# Side-chain replacements in a minibinder for a cyanobacterial histidine kinase

The target is a histidine kinase from Cyanophyceae, possibly a single domain of the protein.

Target sequence: MAILWRDMKEVDIHEGIENTLLILNHKLQFLIEVIKNYRHLPLVECYPAQLNQVFMNILNNAIDALLDHKADSDKSKKIIINTFNIDDVYIKVGIIDNGSGIRPEIKNKLFDPFFTTKPVGKGTGLGLSICYQIIDKHNGKIEVISEFEQGTEFIILLPIKTQLN

Starting minibinder: MRNLFDSPEERKVRIRLIRLFIEGKLEEALELLRENGYEVHVEDEEPEVKPGDIDYNLNDYSLVFKEDGTVLVYINEQ

In silico complex, binder last:
Amino acid sequence: MAILWRDMKEVDIHEGIENTLLILNHKLQFLIEVIKNYRHLPLVECYPAQLNQVFMNILNNAIDALLDHKADSDKSKKIIINTFNIDDVYIKVGIIDNGSGIRPEIKNKLFDPFFTTKPVGKGTGLGLSICYQIIDKHNGKIEVISEFEQGTEFIILLPIKTQLN
Amino acid sequence: MRNLFDSPEERKVRIRLIRLFIEGKLEEALELLRENGYEVHVEDEEPEVKPGDIDYNLNDYSLVFKEDGTVLVYINEQ
């Protein structure tokens, strides 16, 4: 029973997010304000490196959406990170940007494991197929809410304790 | 139990609303909330957040979405 998840650890999710933000500081510093609404969270059973890869992919997508345009810098550029404890059963992480948003015509394809909008050598588009696989392995859910030219929210739902099914 | 994913209408309003508050467009944000059927109160003091509420701190503004469909808006001190 325990063999299948022996390498899982009880992880402080906020520490994982903060370490990811530290790695990305060179892209954020003086350009993008990060607003953090952290609630108290219990430790979460997960594969820390895999979950941190999800944070990295989503935060890079947010940064790219905020910086992708040649438009002048008079727009306030923000990323908002919300965390929630849901009945001590799940945590929810929301990562919101006020960037370009996602075009409606590609929204239905974002979680397709073979879908990409990026050129060769730039990864698998938004990196969402990898995020989907990691979150699904943790028995969680990942969802995107976006309005084109308004912004994007990525929502991650994770059980606090991973169960073998 | 609180629905982890809000209704489709709440989701659309949320992303547009957050954009308006981030851009400092308070009156437009309040109008959007009222147009979508929310009962909106602008508070003089920072609202109490209770279990089941969803809250946002957007630097200039704090928002509290109550379970009964009321939205409290507080203009943070600068």

All structures and outcomes here are computed rather than measured, so every statement about binding is a prediction drawn from a modeled interface.

## Helix 1 and the binder's strands

Step 1 makes the replacement I22L in helix 1. The starting design has no reliable docking position, so I22 has no assignable partners. The variant scores level with the start in silico and is not kept. Its placement is equally uncertain, so this exchange of similar hydrophobic residues reveals little about the position.

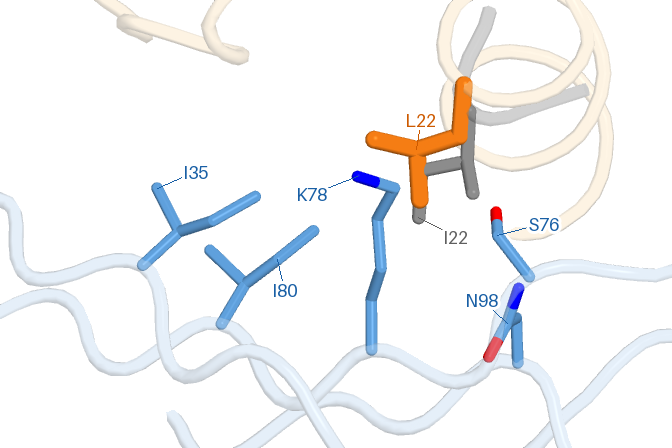
Binder replacement I22L with target I35, K78, I80 and N98, showing the old side chain in gray, the new one in orange and target residues in blue. Only one of the repeated predictions is pictured each time, with dashes for its possible hydrogen bonds; only those that persist from model to model count as bonds in the text.

Step 2 introduces Y56W in strand 2, where the tyrosine likewise has no established contacts. This variant underperforms the start in silico and is dropped. The model still cannot place the binder with confidence, leaving no contacts to explain the decline.

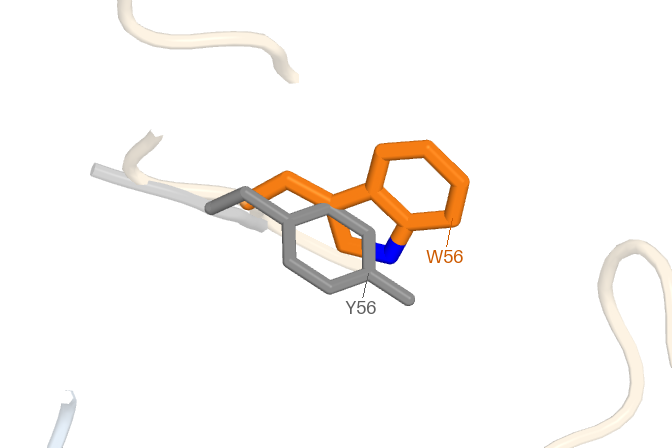
Binder replacement Y56W, with the old binder laid onto the new pose and no target residue close enough to draw.

Step 3 combines I15L and L17V in helix 1 with Y74R in strand 4, none of the old residues having a defined partner. The result is expected to be a stronger binder, and it becomes the current lead. The binder now takes a definite position, with L15 resting against target S146 and G151, while V17 and R74 make no consistent contact. Leucine may help seat the helix, although the three replacements cannot be credited separately.

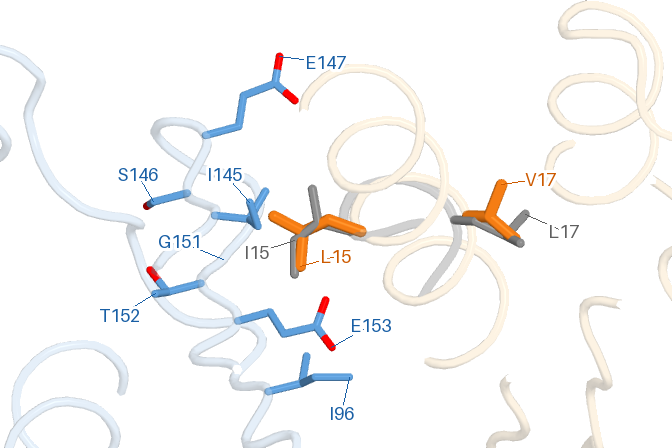
Binder replacements I15L and L17V with target I96, I145, S146, G151 and E153.

Step 4 makes M1H, I22K and N57F. In the current lead, M1 lies against target Y90, I22 nestles among target K78, I80 and N98, and N57 only grazes target I35 and N37. The variant scores far below the lead in silico and is discarded. It loses its defined placement. Putting a lysine beside target K78 and the hydrophobic I80 is a plausible cause, but either of the other changes could contribute.

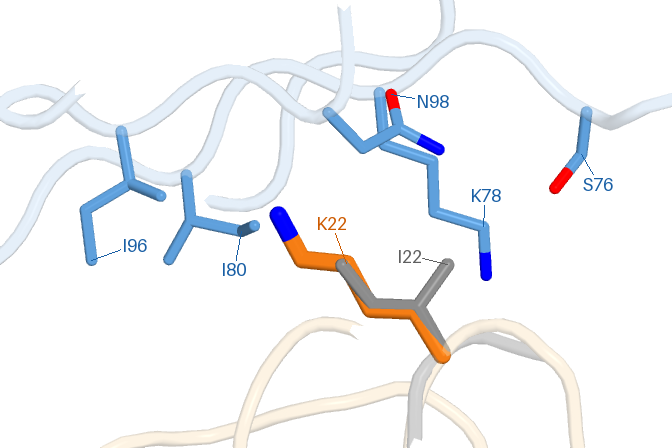
Binder replacement I22K with target K78, I80 and N98, the variant laid onto the current lead's pose.

## Helix 1 and the flanking loops

Step 5 is R19N. Binder R19 hydrogen-bonds to the backbone of target N98, E149 and Q150 and leans on Q150, while its positive charge lies near that of target K75. Predicted binding is essentially unchanged, and the lead stays as it is. N19 makes a hydrogen bond to Q150. Relief from charge repulsion may roughly offset the loss of arginine's wider contacts.

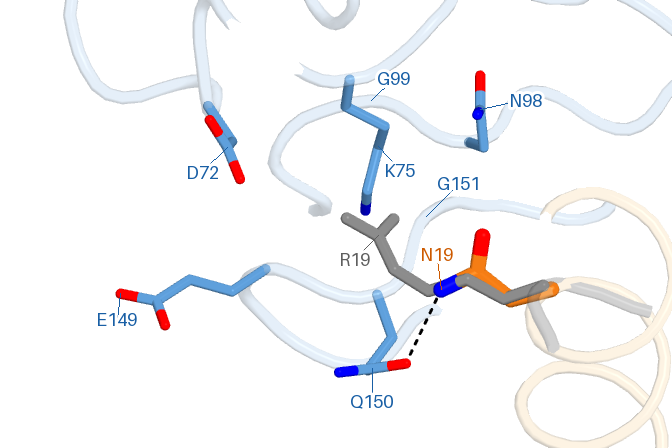
Binder replacement R19N with target K75, N98, E149 and Q150.

Step 6 makes R11I, replacing an arginine that forms a salt bridge with target E143 and packs against target I145. A weaker binder is expected, so R11 stays. I11 touches target I145 and I155 but cannot pair with E143. Isoleucine branches at the β-carbon, next to the backbone, and this short, rigid shape may suit the site too poorly to compensate for the lost salt bridge.

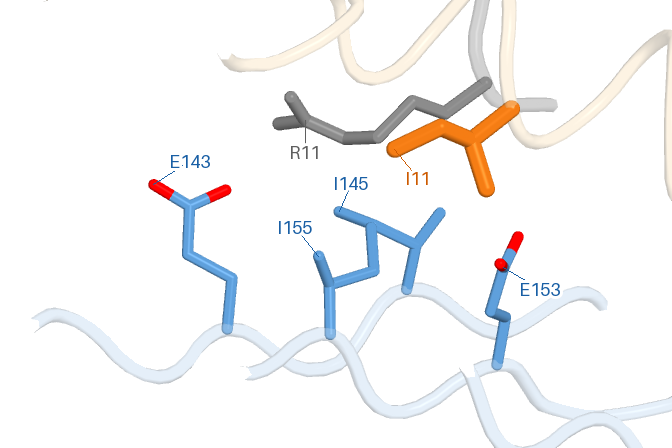
Binder replacement R11I with target E143, I145 and I155.

Step 7 pairs R19E with L58F. R19 has its hydrogen bonds to the target backbone around Q150, and L58, in a binder loop, sits against target I80. The pair underperforms the current lead by a wide margin in silico and is not retained. No dependable bound arrangement remains. Glutamate might complement target K75, but it cannot donate arginine's hydrogen bonds and would lie near target E149. The larger phenylalanine could also crowd I80, and the two effects are not separated.

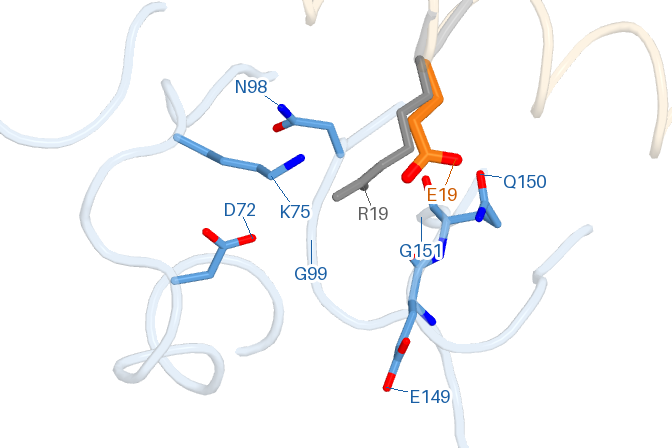
Binder replacement R19E with target K75, N98, E149 and Q150, the variant laid onto the current lead's pose.

Step 8 combines N3T with L15Q. N3, in the binder's N-terminal loop, has no persistent partner, whereas L15 contacts target S146 and G151. The variant is expected to be a much weaker binder and is set aside. Its position on the target becomes uncertain. A polar amide in place of a packed leucine is the likelier cause, though N3T is not excluded.

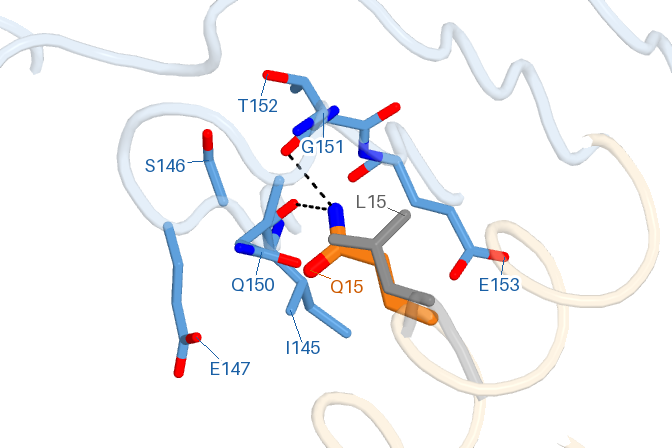
Binder replacement L15Q with target I145, S146, G151 and E153.

Step 9 makes R16L, removing an arginine that packs against target E147 and forms a salt bridge with it. The variant performs on a par with the current lead in silico, and R16 remains. L16 lies against target E147 and Q150, while binder K12 takes up a salt bridge with E147 and binder R19 gains a hydrogen bond to Q150. These neighbors appear to cover the loss.

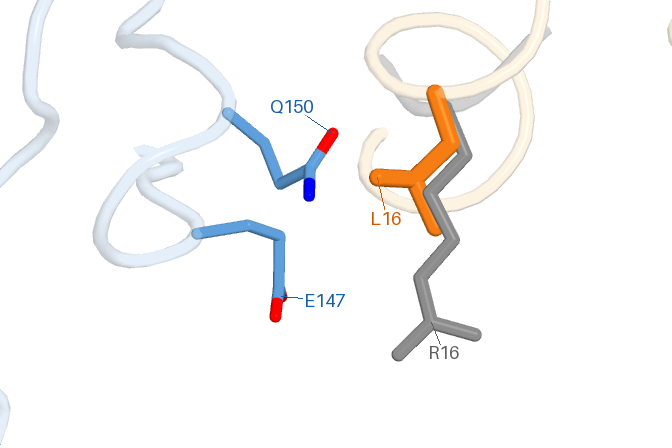
Binder replacement R16L with target E147 and Q150.

Step 10 is R19L, again exchanging the arginine that sits near target K75 and bonds to the backbone of N98, E149 and Q150. This variant far outperforms the current lead in silico and takes its place. L19 packs against target N98, Q150 and G151. Elsewhere, binder N3 gains contact with target I86 and hydrogen bonds to K92, while binder F5 leaves target K141 and E143, and L15 leaves G151. Since the neutral asparagine brought no predicted gain, removing the charge seems insufficient on its own. The benefit probably involves a nonpolar side chain fitting against the backbone and carbon atoms of these small or polar target residues.

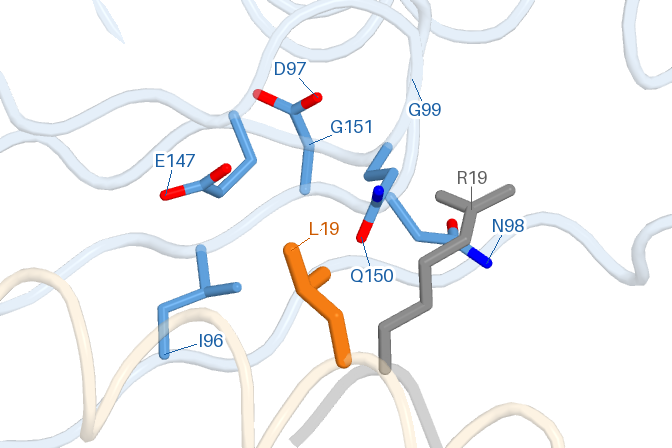
Binder replacement R19L with target N98, Q150 and G151.

Step 11 makes L15I, L19R and D55R. L15 now contacts target I96, I145, S146, T152 and E153, L19 covers target N98, Q150 and G151, and D55 in strand 2 forms a salt bridge with target R39. Computed binding is much weaker, and the lead is unchanged. The model no longer settles on a placement. L19R undoes the previous gain, L15I reshapes a closely packed side chain, and D55R sets a positive charge against R39, so all three may contribute.

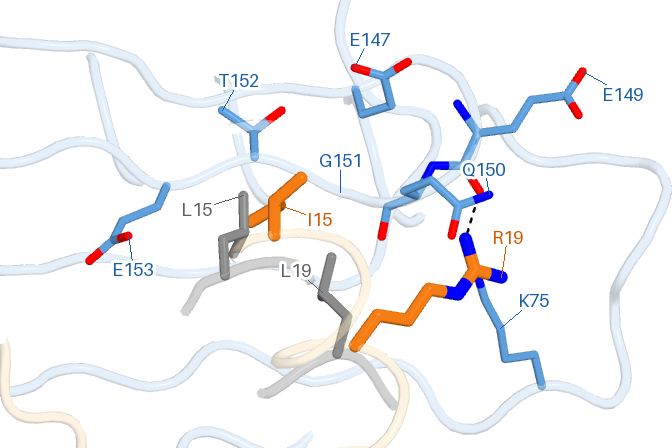
Binder replacements L15I and L19R with target K75, E149, Q150, G151 and E153.

## The N-terminal loop and the contact face of helix 1

Step 12 introduces R11M and K12R. R11 pairs with target E143 and touches target I145, while K12 lies along I145 and E147. The variant scores above the current lead in silico, and both replacements are carried forward. M11 keeps the contact with I145, and R12 adds a salt bridge with E147 to the lysine's packing. Binder F5 gains contacts with target K141, E143 and I155, as N3 loses those with I86 and K92. The salt bridge from position 11 is thus dispensable in this setting. Flexible methionine may fit where isoleucine did not, but its effect is not isolated from that of R12.

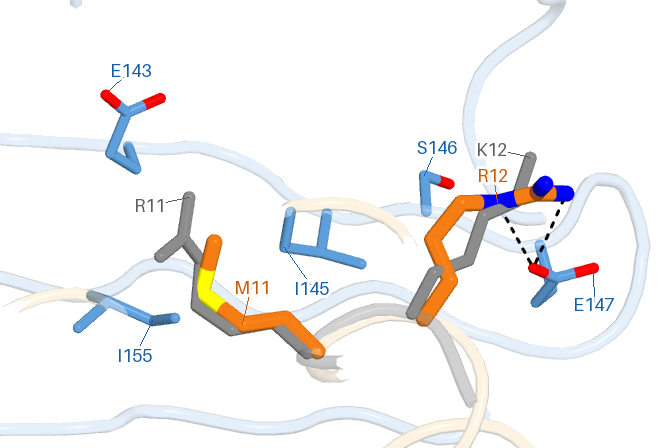
Binder replacements R11M and K12R with target E143, I145, E147 and I155.

Step 13 makes F5L and R12K. F5 spreads across target K141, E143, I155 and L157, and R12 contacts target I145 and forms a salt bridge with E147. The model finds no appreciable difference, so the lead is retained. L5 reaches only K141, while K12 preserves both the packing and the salt bridge. Either basic residue seems adequate at position 12, and the broad contact of F5 appears not to be essential.

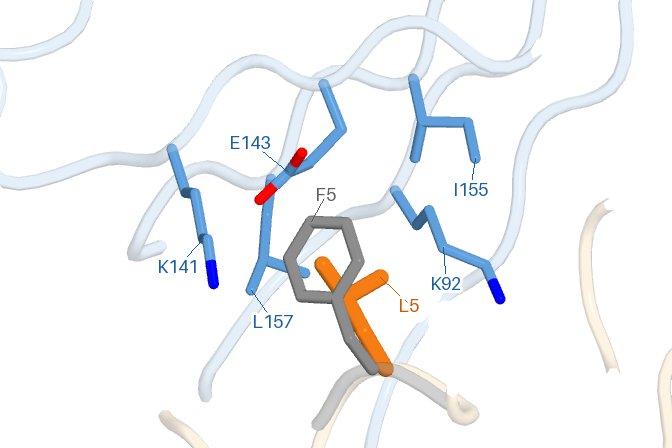
Binder replacement F5L with target K141, E143, I155 and L157.

Step 14 combines F5I, L15V and E23I. F5 covers the target patch around I155, L15 sits between target I96 and I145, and E23 packs against target K75 in a salt bridge. A much weaker binder is predicted, and none of the changes is kept. The variant cannot be docked reliably. Valine may be too short to fill the space of L15, and I23 cannot pair with K75, but the loss cannot be assigned among the three changes.

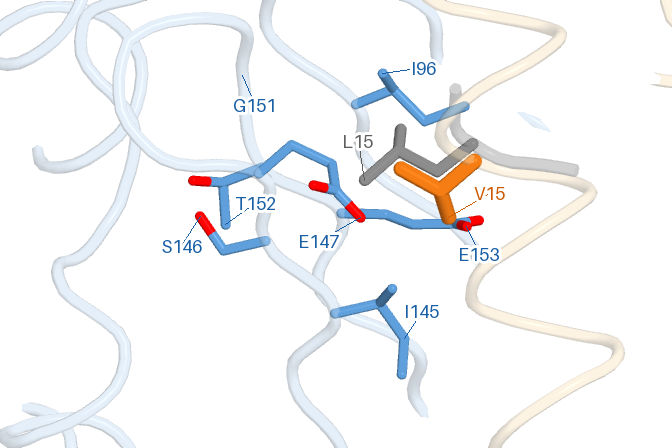
Binder replacement L15V with target I96, I145, S146, T152 and E153.

Step 15 pairs F5L with L15I. F5 again starts against target K141, E143, I155 and L157, and L15 against target I96, I145, S146, T152 and E153. In silico, the variant scores far below the current lead and is rejected. L5 only brushes the target, I15 retains just I96 and E153, and binder P51 loses its backbone hydrogen bond to target R39. Because F5L was tolerated alongside R12K, L15I is the likelier cause, although it is not tested alone. Isoleucine has leucine's size, but branching next to the backbone may keep it from filling the same space.

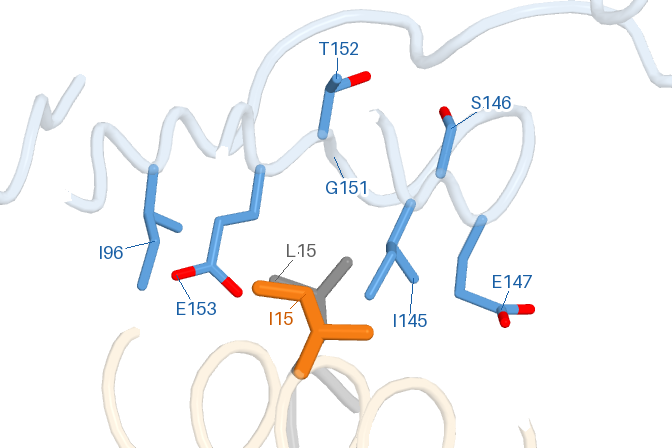
Binder replacement L15I with target I96, I145, S146, T152 and E153.

## The assembled interface

The best design is the one from step 12, carrying R11M, K12R, I15L, L17V, R19L and Y74R. It far outperforms the start in silico, and its interface is modeled with confidence.

Final minibinder: MRNLFDSPEEMRVRLRVILLFIEGKLEEALELLRENGYEVHVEDEEPEVKPGDIDYNLNDYSLVFKEDGTVLVRINEQ

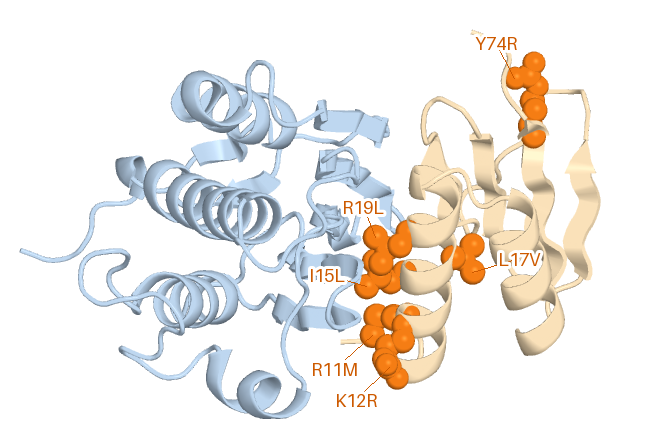
The final complex, with the target in pale blue, the binder in pale orange and side chains that differ from the start as orange spheres.

The predictions favor a helix that lays a nonpolar face across the target's strands. Binder position 19 has the clearest single-replacement evidence, preferring leucine to arginine or asparagine against target N98, Q150 and G151. Leucine is also favored at position 15, between target I96 and I145, where every change to isoleucine, valine or glutamine accompanies a large predicted loss, always alongside other replacements. Binder M11, I18 and I22 extend this face over target I145, I96 and I80, respectively.

Around it, the modeled interface matches charges: binder R12 or K12 with target E147, E23 with K75, D55 with R39, and R2 with D87. The N-terminal loop adds hydrophobic contacts near target Y90, I155 and L157, with some latitude at position 5, and position 16 also tolerates leucine. Binder residues 51 to 59 supply backbone hydrogen bonds to target N37 and R39 and packing against I35, I80, N82 and F84.

The predictions disfavor isoleucine at binder position 11 and, on evidence from combined replacements, β-branched or polar residues at 15. They also suggest avoiding charge at 19, positive residues facing target K78 or R39, and loss of the acidic partner for target K75.